# Fitting an antibody to an acidic helix on a DUF2007 domain

An acidic surface beside a hydrophobic patch makes conflicting demands on a binder. Carboxylates need polar partners to replace the water they lose, while the neighbouring nonpolar side chains need close cover. The DUF2007 domain-containing protein from a Flavobacteriales bacterium posed this problem, with a glutamate-rich helical stretch lying next to a partly hydrophobic strand.

Target sequence: MNQNKWITLVKTSKPYQLNLIKGKLLENEIHAVIINKIDSSYLNFGEAELKVLESDFERAQEILNDVEK

Starting antibody Fv: VH: QVQLVQSGAEVKETGESLNISCKVSGNSPRYSWISWVRQMPGNGLEWMGRIGSLSFYTNYRPSFQGHVTISADKSTSTAYLQWRSLKASDTAMYYCARDGFDPEEVVFPTFTFQIWGQGTMVTVSS VL: EIVMTQSPLTLPVTPGAPASISCRSSQSLLFLGLVDRLDWYLQKPGQSPQLLIYLASNRASGVPDRFSGSGSGTDFTLKISRVEAEDVGVYYCMQSLRQSDFGQGTRLEIK

Predicted starting complex, target first:
Amino acid sequence: MNQNKWITLVKTSKPYQLNLIKGKLLENEIHAVIINKIDSSYLNFGEAELKVLESDFERAQEILNDVEK
Amino acid sequence: QVQLVQSGAEVKETGESLNISCKVSGNSPRYSWISWVRQMPGNGLEWMGRIGSLSFYTNYRPSFQGHVTISADKSTSTAYLQWRSLKASDTAMYYCARDGFDPEEVVFPTFTFQIWGQGTMVTVSS
Amino acid sequence: EIVMTQSPLTLPVTPGAPASISCRSSQSLLFLGLVDRLDWYLQKPGQSPQLLIYLASNRASGVPDRFSGSGSGTDFTLKISRVEAEDVGVYYCMQSLRQSDFGQGTRLEIK
């Protein structure tokens, strides 16, 4: 059984730009969540992830690829 | 691992319809895109459009919008490129191509064509 | 539509010599300050295109390390440090920031 799960669209060590992406997706009625996995124990090691539902993944890719509305 | 196998060469006349296919074989992700790329004789590569394997959303280069139809059949894992009425200028090699990167493995998703079909030669005589 | 301009259009090279191919885009390919959405493909005679470089500088699996990509924004370069006979073909850059657009191609020839 395939459930509609959250999958990673973007990973980055520069997480502040993920909010711009999340906002763009929401303008197109796609909800995204940001999971910050950056470990601050040393040098802010790691990455943050922006996730979308699997059913939204292909549309989300098009929105990021073809940003002209 | 993943292969794109296209239908065979076609010889047609202007005004005829045509449907060529691109079958995805192997362990393909559910959420990949299939693009069609045209190469006219002696010319370079030209992206025509794409279709999502899960969503069936299409995105066409404007010059091809209305001239061709891109479709897919989920049950056969096959994408199609269709003409209602062929023109002599449709004579070309047609490739399908797919983004081969696993979304969970990439740092940033791309529309990069890692996997290409073998091509379908279409010849349209007037 | 983003116009992709390659130079030279024909590149004769002596075996063992380096080669360099330029690709310029009509607008920046840098997506959100993160990645340049520029790929390089090779089409050998009689074959389907094959991916060489993705996201400006990353070699695809199985591509020899004599191939390298560089550049950012609007100006990109593909370099072959030592050209071999099997490198003959047409090289294309492609942008994937908005839809996809190929450059016109660069034919590499052994002289």

All structures and effects described here were predicted by a model, and none was tested in the laboratory. Residues are numbered sequentially along each chain, rather than by an antibody scheme. Each trial was built on and compared with the reference, the best design up to that point.

## Trial 1

Heavy-chain G52L in CDR-H2 was combined with light-chain F31S and G33A in CDR-L1. G52 had grazed target E58, F31 had packed against target L64, and G33 had lightly touched target K14 and Q17.

The variant was a poorer predicted binder and was discarded. It could not be placed confidently on the target. Crowding at either glycine or the loss of hydrophobic cover for L64 could have been responsible.

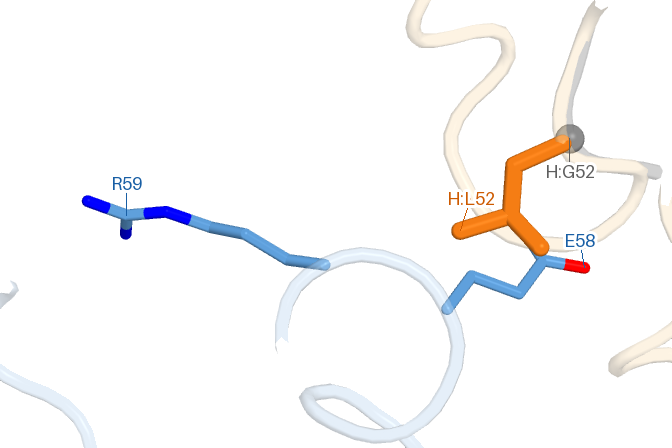
Heavy-chain G52L is overlaid on the earlier pose near target E58 and R59, with the old side chain gray, the new one orange and target residues blue. These views use one predicted model apiece and draw its polar contacts as dashes; the text counts only contacts that most of the models share.

## Trial 2

Heavy-chain G52R and S53E altered adjacent CDR-H2 positions. G52 had only brushed target E58, whereas S53 had formed a backbone hydrogen bond to it.

The pair was predicted to diminish binding and was not kept. No reliable pose emerged. Arginine may have been too large for the glycine's place, or the added glutamate may have repelled E58.

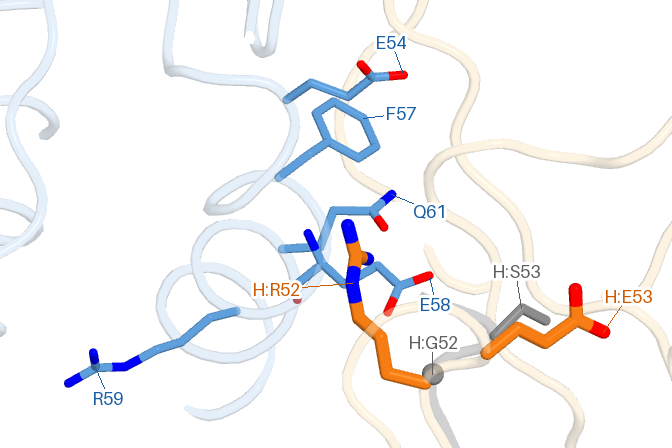
Heavy-chain G52R and S53E are overlaid on the earlier pose beside target E54, F57, E58, R59 and Q61.

## Trial 3

The light chain received F31L and, in CDR-L3, L97R. F31 had rested against target L64, and L97 had made only glancing contact with target N65 and D66.

The result was a predicted gain, and this variant became the reference. L31 still packed against L64, while R97 hydrogen-bonded to the backbone of target N65 and V67. Light-chain R98 stopped packing against target E68. Arginine plausibly suited the carbonyls exposed at the helix end, although its contribution was not separated from that of F31L.

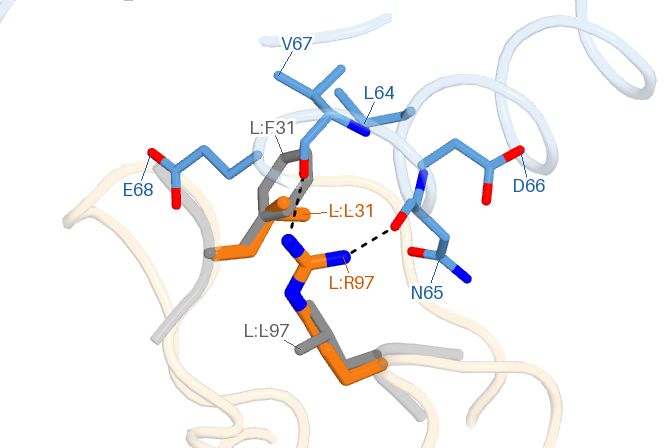
Light-chain L97R and F31L are shown with target L64, N65, D66, V67 and E68.

## Trial 4

Heavy-chain G52R was paired with light-chain L34T. The glycine had skirted target E58, and L34, in CDR-L1, had packed against target K14 and Q17.

A large predicted loss followed, so the reference stood. The model again found no dependable pose. Every such failure so far had involved a bulky residue at heavy-chain position 52, suggesting limited room there, though the smaller threonine might also have cost useful packing.

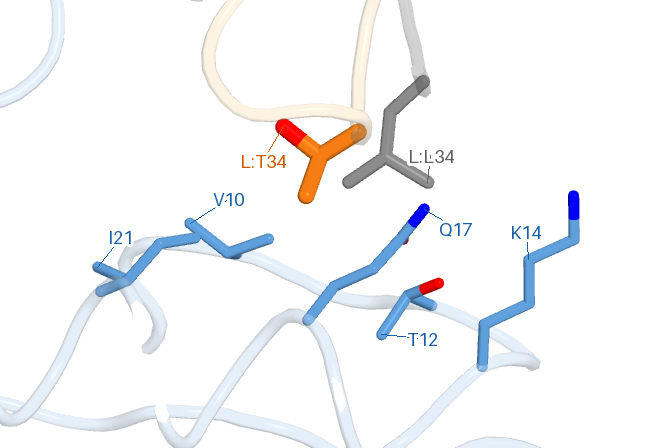
Light-chain L34T is shown near target V10, T12, K14, Q17 and I21.

## Trial 5

This trial combined heavy-chain S53T with light-chain R97K. S53 had bonded to target E58 through both backbone and side chain, and R97 had engaged the backbone of target N65 and V67.

The variant was predicted to bind more weakly and was set aside. T53 retained only the backbone bond, and K97 merely grazed target N65 and D66. Heavy-chain V107 also lost its backbone bond to target K11, and heavy-chain F111 its packing against target E62. Lysine preserved the charge but apparently could not reproduce the guanidinium's bonding geometry, though S53T may have shared responsibility.

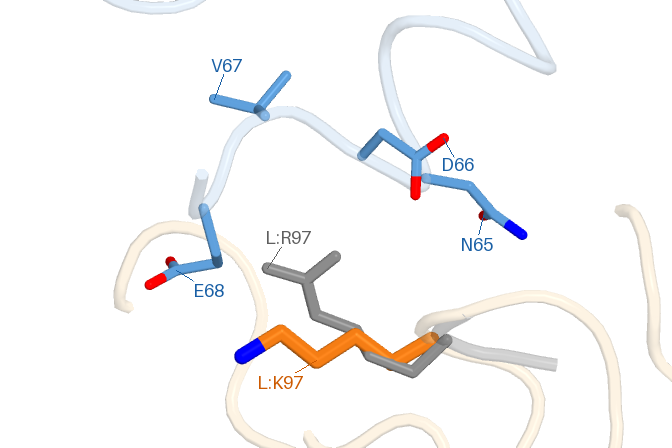
Light-chain R97K is shown beside target N65, D66, V67 and E68.

## Trial 6

Heavy-chain S55T added a methyl group to a CDR-H2 serine that had packed against target E58 and bonded to it through backbone and hydroxyl.

Predicted binding was essentially unchanged, and serine stayed. T55 kept both kinds of bond and packed against target S55 instead. Heavy-chain F56 and Y57 gained backbone bonds to E58, and heavy-chain W33 gained packing against target Q61. The conserved hydroxyl probably explained the tolerance, but the extra contacts brought no evident benefit.

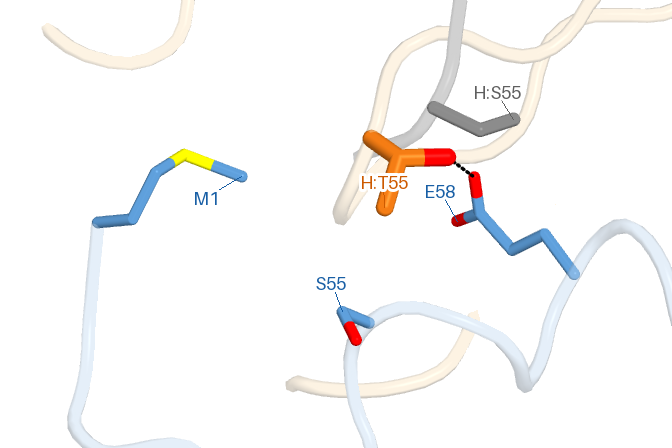
Heavy-chain S55T is shown with target M1, S55 and E58.

## Trial 7

Light-chain L34I moved the branch point of a side chain that had lain against target K14 and Q17.

The mutation was computed to be neutral and was not adopted. I34 only brushed target T12 and Q17, while heavy-chain V107 lost its bond to target K11 and heavy-chain P109 its packing against target L9. Snug packing by this leucine therefore seemed dispensable.

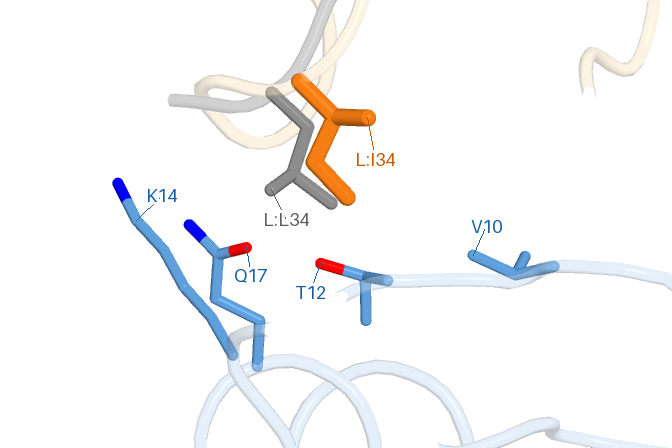
Light-chain L34I is shown near target V10, T12, K14 and Q17.

## Trial 8

Heavy-chain V107R changed a CDR-H3 residue whose contact had been a backbone-to-backbone hydrogen bond with K11 on the target strand.

This mutation was predicted to boost binding and entered the reference. R107 preserved the backbone bond and added a salt bridge to target E47. Because the mutation was made alone, the benefit could be assigned to it, most likely through reaching a carboxylate that valine could not engage.

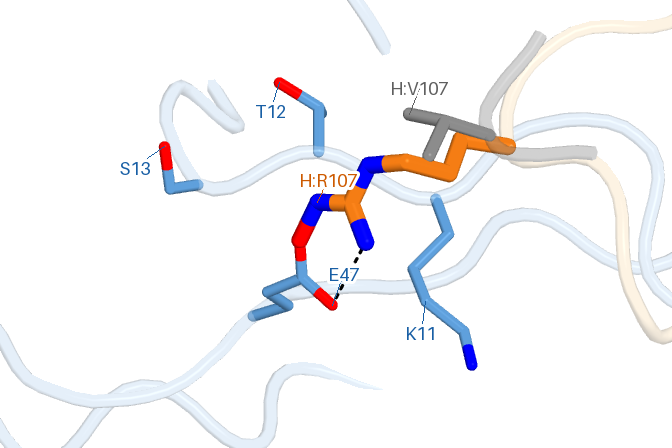
Heavy-chain V107R is shown with target K11, T12, S13 and E47.

## Trial 9

Heavy-chain F101Y added a hydroxyl to a CDR-H3 ring that had made no persistent contact with the target.

The variant was neither a better nor a poorer predicted binder, and the reference was retained. Y101 packed against target F57. That ring was already contacted by other heavy-chain residues, so further cover may have added little.

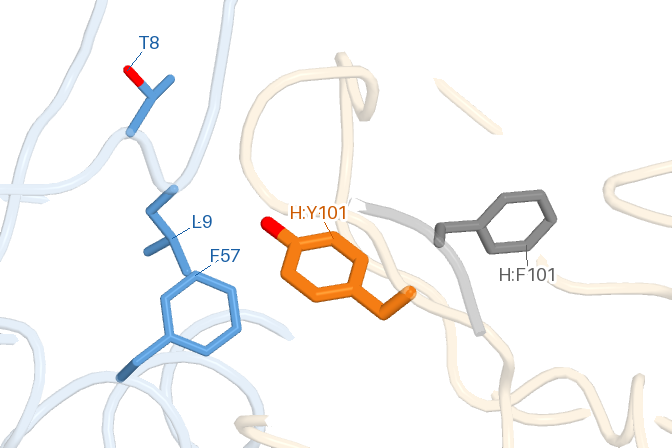
Heavy-chain F101Y is shown near target T8, L9 and F57.

## Trial 10

The heavy chain received Y31Q in CDR-H1 and D99S in CDR-H3. Y31 had spread across target I7, E54, F57 and E58, while D99 had scarcely reached target Q61.

Computed binding stayed about level, and neither mutation was carried forward. Q31 packed only against F57, and S99 made no lasting contact. Either the tyrosine's broad footprint mattered little, or removing a negative charge near the acidic helix offset its loss.

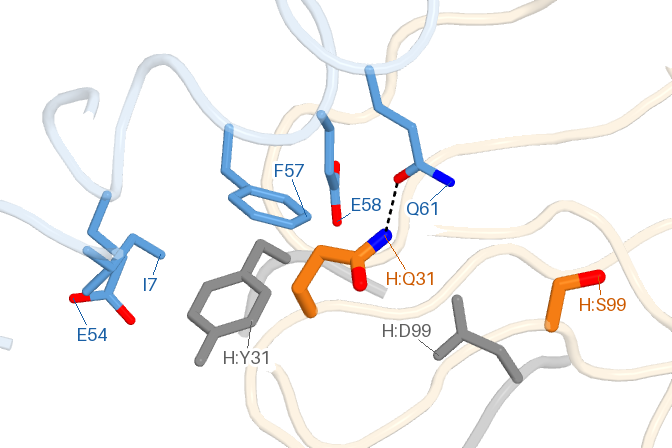
Heavy-chain Y31Q and D99S are shown with target I7, E54, F57, E58 and Q61.

## Trial 11

Heavy-chain F56G and F108I were combined with light-chain R37Y. F56, in CDR-H2, had grazed target E58; F108, in CDR-H3, had packed against target V10 and L64; and R37, in CDR-L1, had hydrogen-bonded to target N65.

The combination was computed to be favorable and became the reference. G56 remained marginal, I108 kept the L64 contact, and Y37 packed against N65. Light-chain L32 gained packing against target K69, while light-chain L31 lost contact with N65. Smaller side chains may have let the loops settle better, but the contacts gave no clear explanation and no mutation could be credited individually.

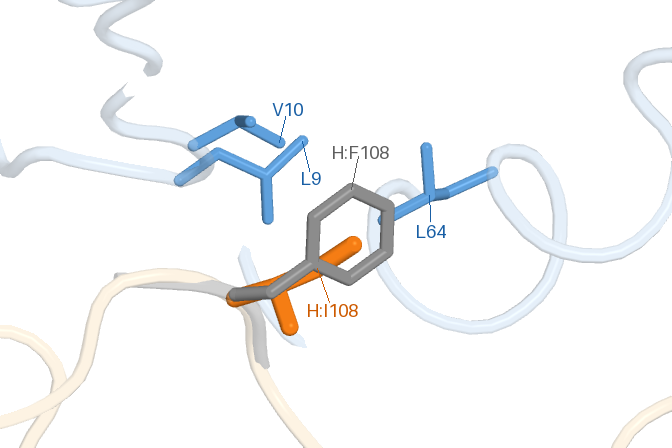
Heavy-chain F108I is shown beside target L9, V10 and L64.

## Trial 12

Heavy-chain Y31L, G52A and Y57S were introduced together. Y31 had covered target I7, E54, F57 and E58, G52 had just touched E58, and Y57 had no steady partner.

The variant was predicted to bind much more weakly and was discarded. L31 retained packing against E54 and F57, A52 pressed against E58, and S57 brushed target E62. Elsewhere in the heavy chain, R50 lost its salt bridge to E62, S55 its packing against E58, and P103 its contact with F57. Even a methyl at position 52 may have displaced CDR-H2, consistent with the earlier variants there, although the other mutations could have contributed.

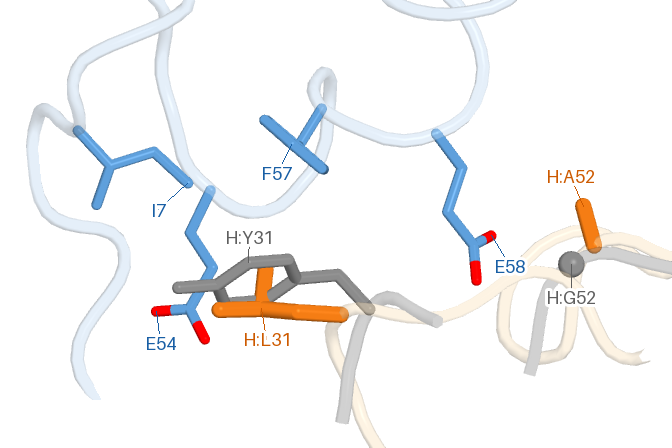
Heavy-chain Y31L and G52A are shown with target I7, E54, F57 and E58.

## Trial 13

Heavy-chain S32Y and L54H accompanied light-chain L34Q. S32 and L54 had both formed backbone bonds to target E58, with L54 also packing against target E54. L34 had by then only grazed target T12.

The set was computed to be strongly unfavorable and was not kept. Q34 hydrogen-bonded to target T12 and Q17, but Y32 lost its bond to E58 and H54 kept only the backbone bond. Heavy-chain P109 lost contact with target F57, as did light-chain L32 with target V67 and K69. Disturbance around E58 may have outweighed the new polar contacts.

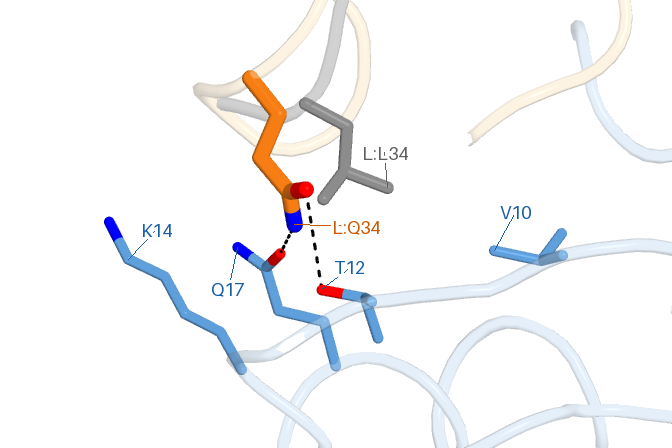
Light-chain L34Q is shown near target V10, T12, K14 and Q17.

## Trial 14

Heavy-chain S55R replaced the serine that had packed against target E58 and bonded to it through hydroxyl and backbone.

The outcome was a predicted loss, leaving the reference in place. R55 packed against target S55 and E58 and kept the backbone bond, but formed no salt bridge. Heavy-chain S32 lost its bond to E58, and other nearby contacts rearranged. Since threonine had been tolerated, a short hydroxyl side chain appeared to suit this carboxylate better than a long cation.

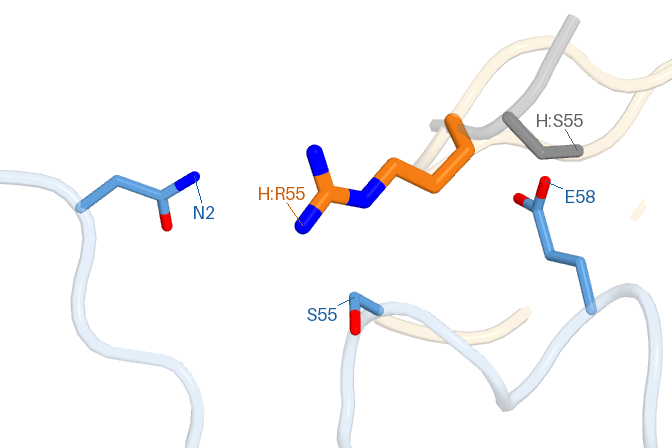
Heavy-chain S55R is shown with target N2, S55 and E58.

## Trial 15

Light-chain S96T modified a CDR-L3 residue that had made a backbone hydrogen bond to target N65.

Predicted binding hardly moved, and the mutation was not retained. T96 kept the bond, as expected for a main-chain interaction, while heavy-chain P103 lost its packing against target F57 without apparent cost.

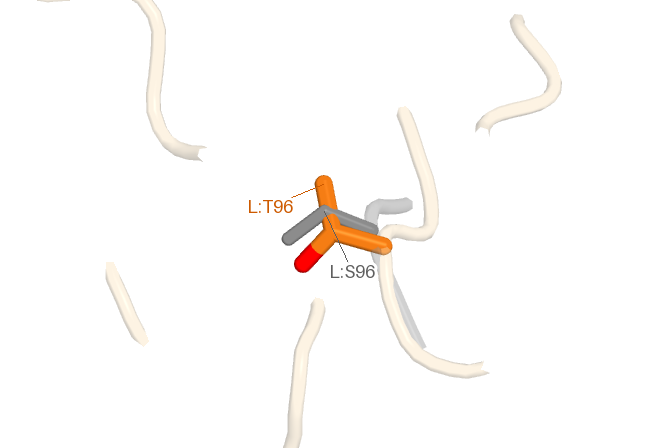
Light-chain S96T is shown, with no target residue close enough to be drawn.

## The best design and the preferences of the site

The best design was the reference from trial 11, carrying heavy-chain F56G, V107R and F108I and light-chain F31L, R37Y and L97R. It was a far better predicted binder than the starting antibody, although its modelled interface was only moderately confident.

Final sequence: VH: QVQLVQSGAEVKETGESLNISCKVSGNSPRYSWISWVRQMPGNGLEWMGRIGSLSGYTNYRPSFQGHVTISADKSTSTAYLQWRSLKASDTAMYYCARDGFDPEEVRIPTFTFQIWGQGTMVTVSS VL: EIVMTQSPLTLPVTPGAPASISCRSSQSLLLLGLVDYLDWYLQKPGQSPQLLIYLASNRASGVPDRFSGSGSGTDFTLKISRVEAEDVGVYYCMQSRRQSDFGQGTRLEIK

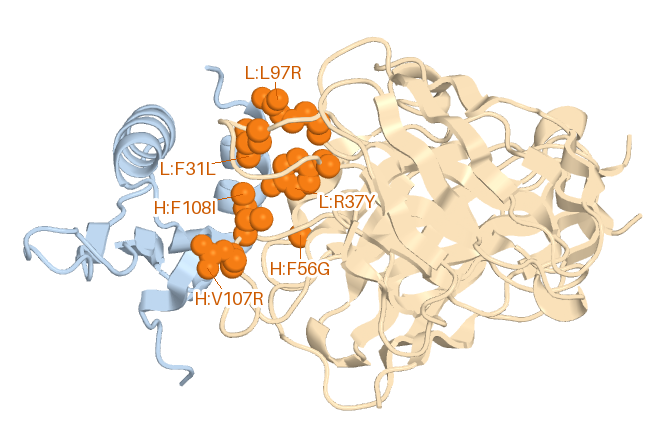
The whole final complex is shown with the target pale blue, the binder pale orange and side chains that differ from the start as orange spheres.

The predictions favored a compact cradle around target E58, formed by the backbone of heavy-chain residues 32 and 53–55, with glycine at 52, serine at 53 and a small hydroxyl side chain at 55. Heavy-chain R30 and R50 paired with the flanking target E54 and E62. Arginine was also favored at heavy-chain 107, opposite target E47, and probably at light-chain 97, facing the helix-end carbonyls. Target L64 was covered by aliphatic heavy-chain I108 and light-chain L31 and by heavy-chain P109, while target N65 lay against aromatic heavy-chain F111 and light-chain Y37.

The predictions argued against crowding the cradle, whether by arginine at heavy-chain 55 or, on the evidence of combined mutations only, by any side chain at 52. Positive charge was favored where it could reach a specific partner, and was not enough simply because the surface was acidic.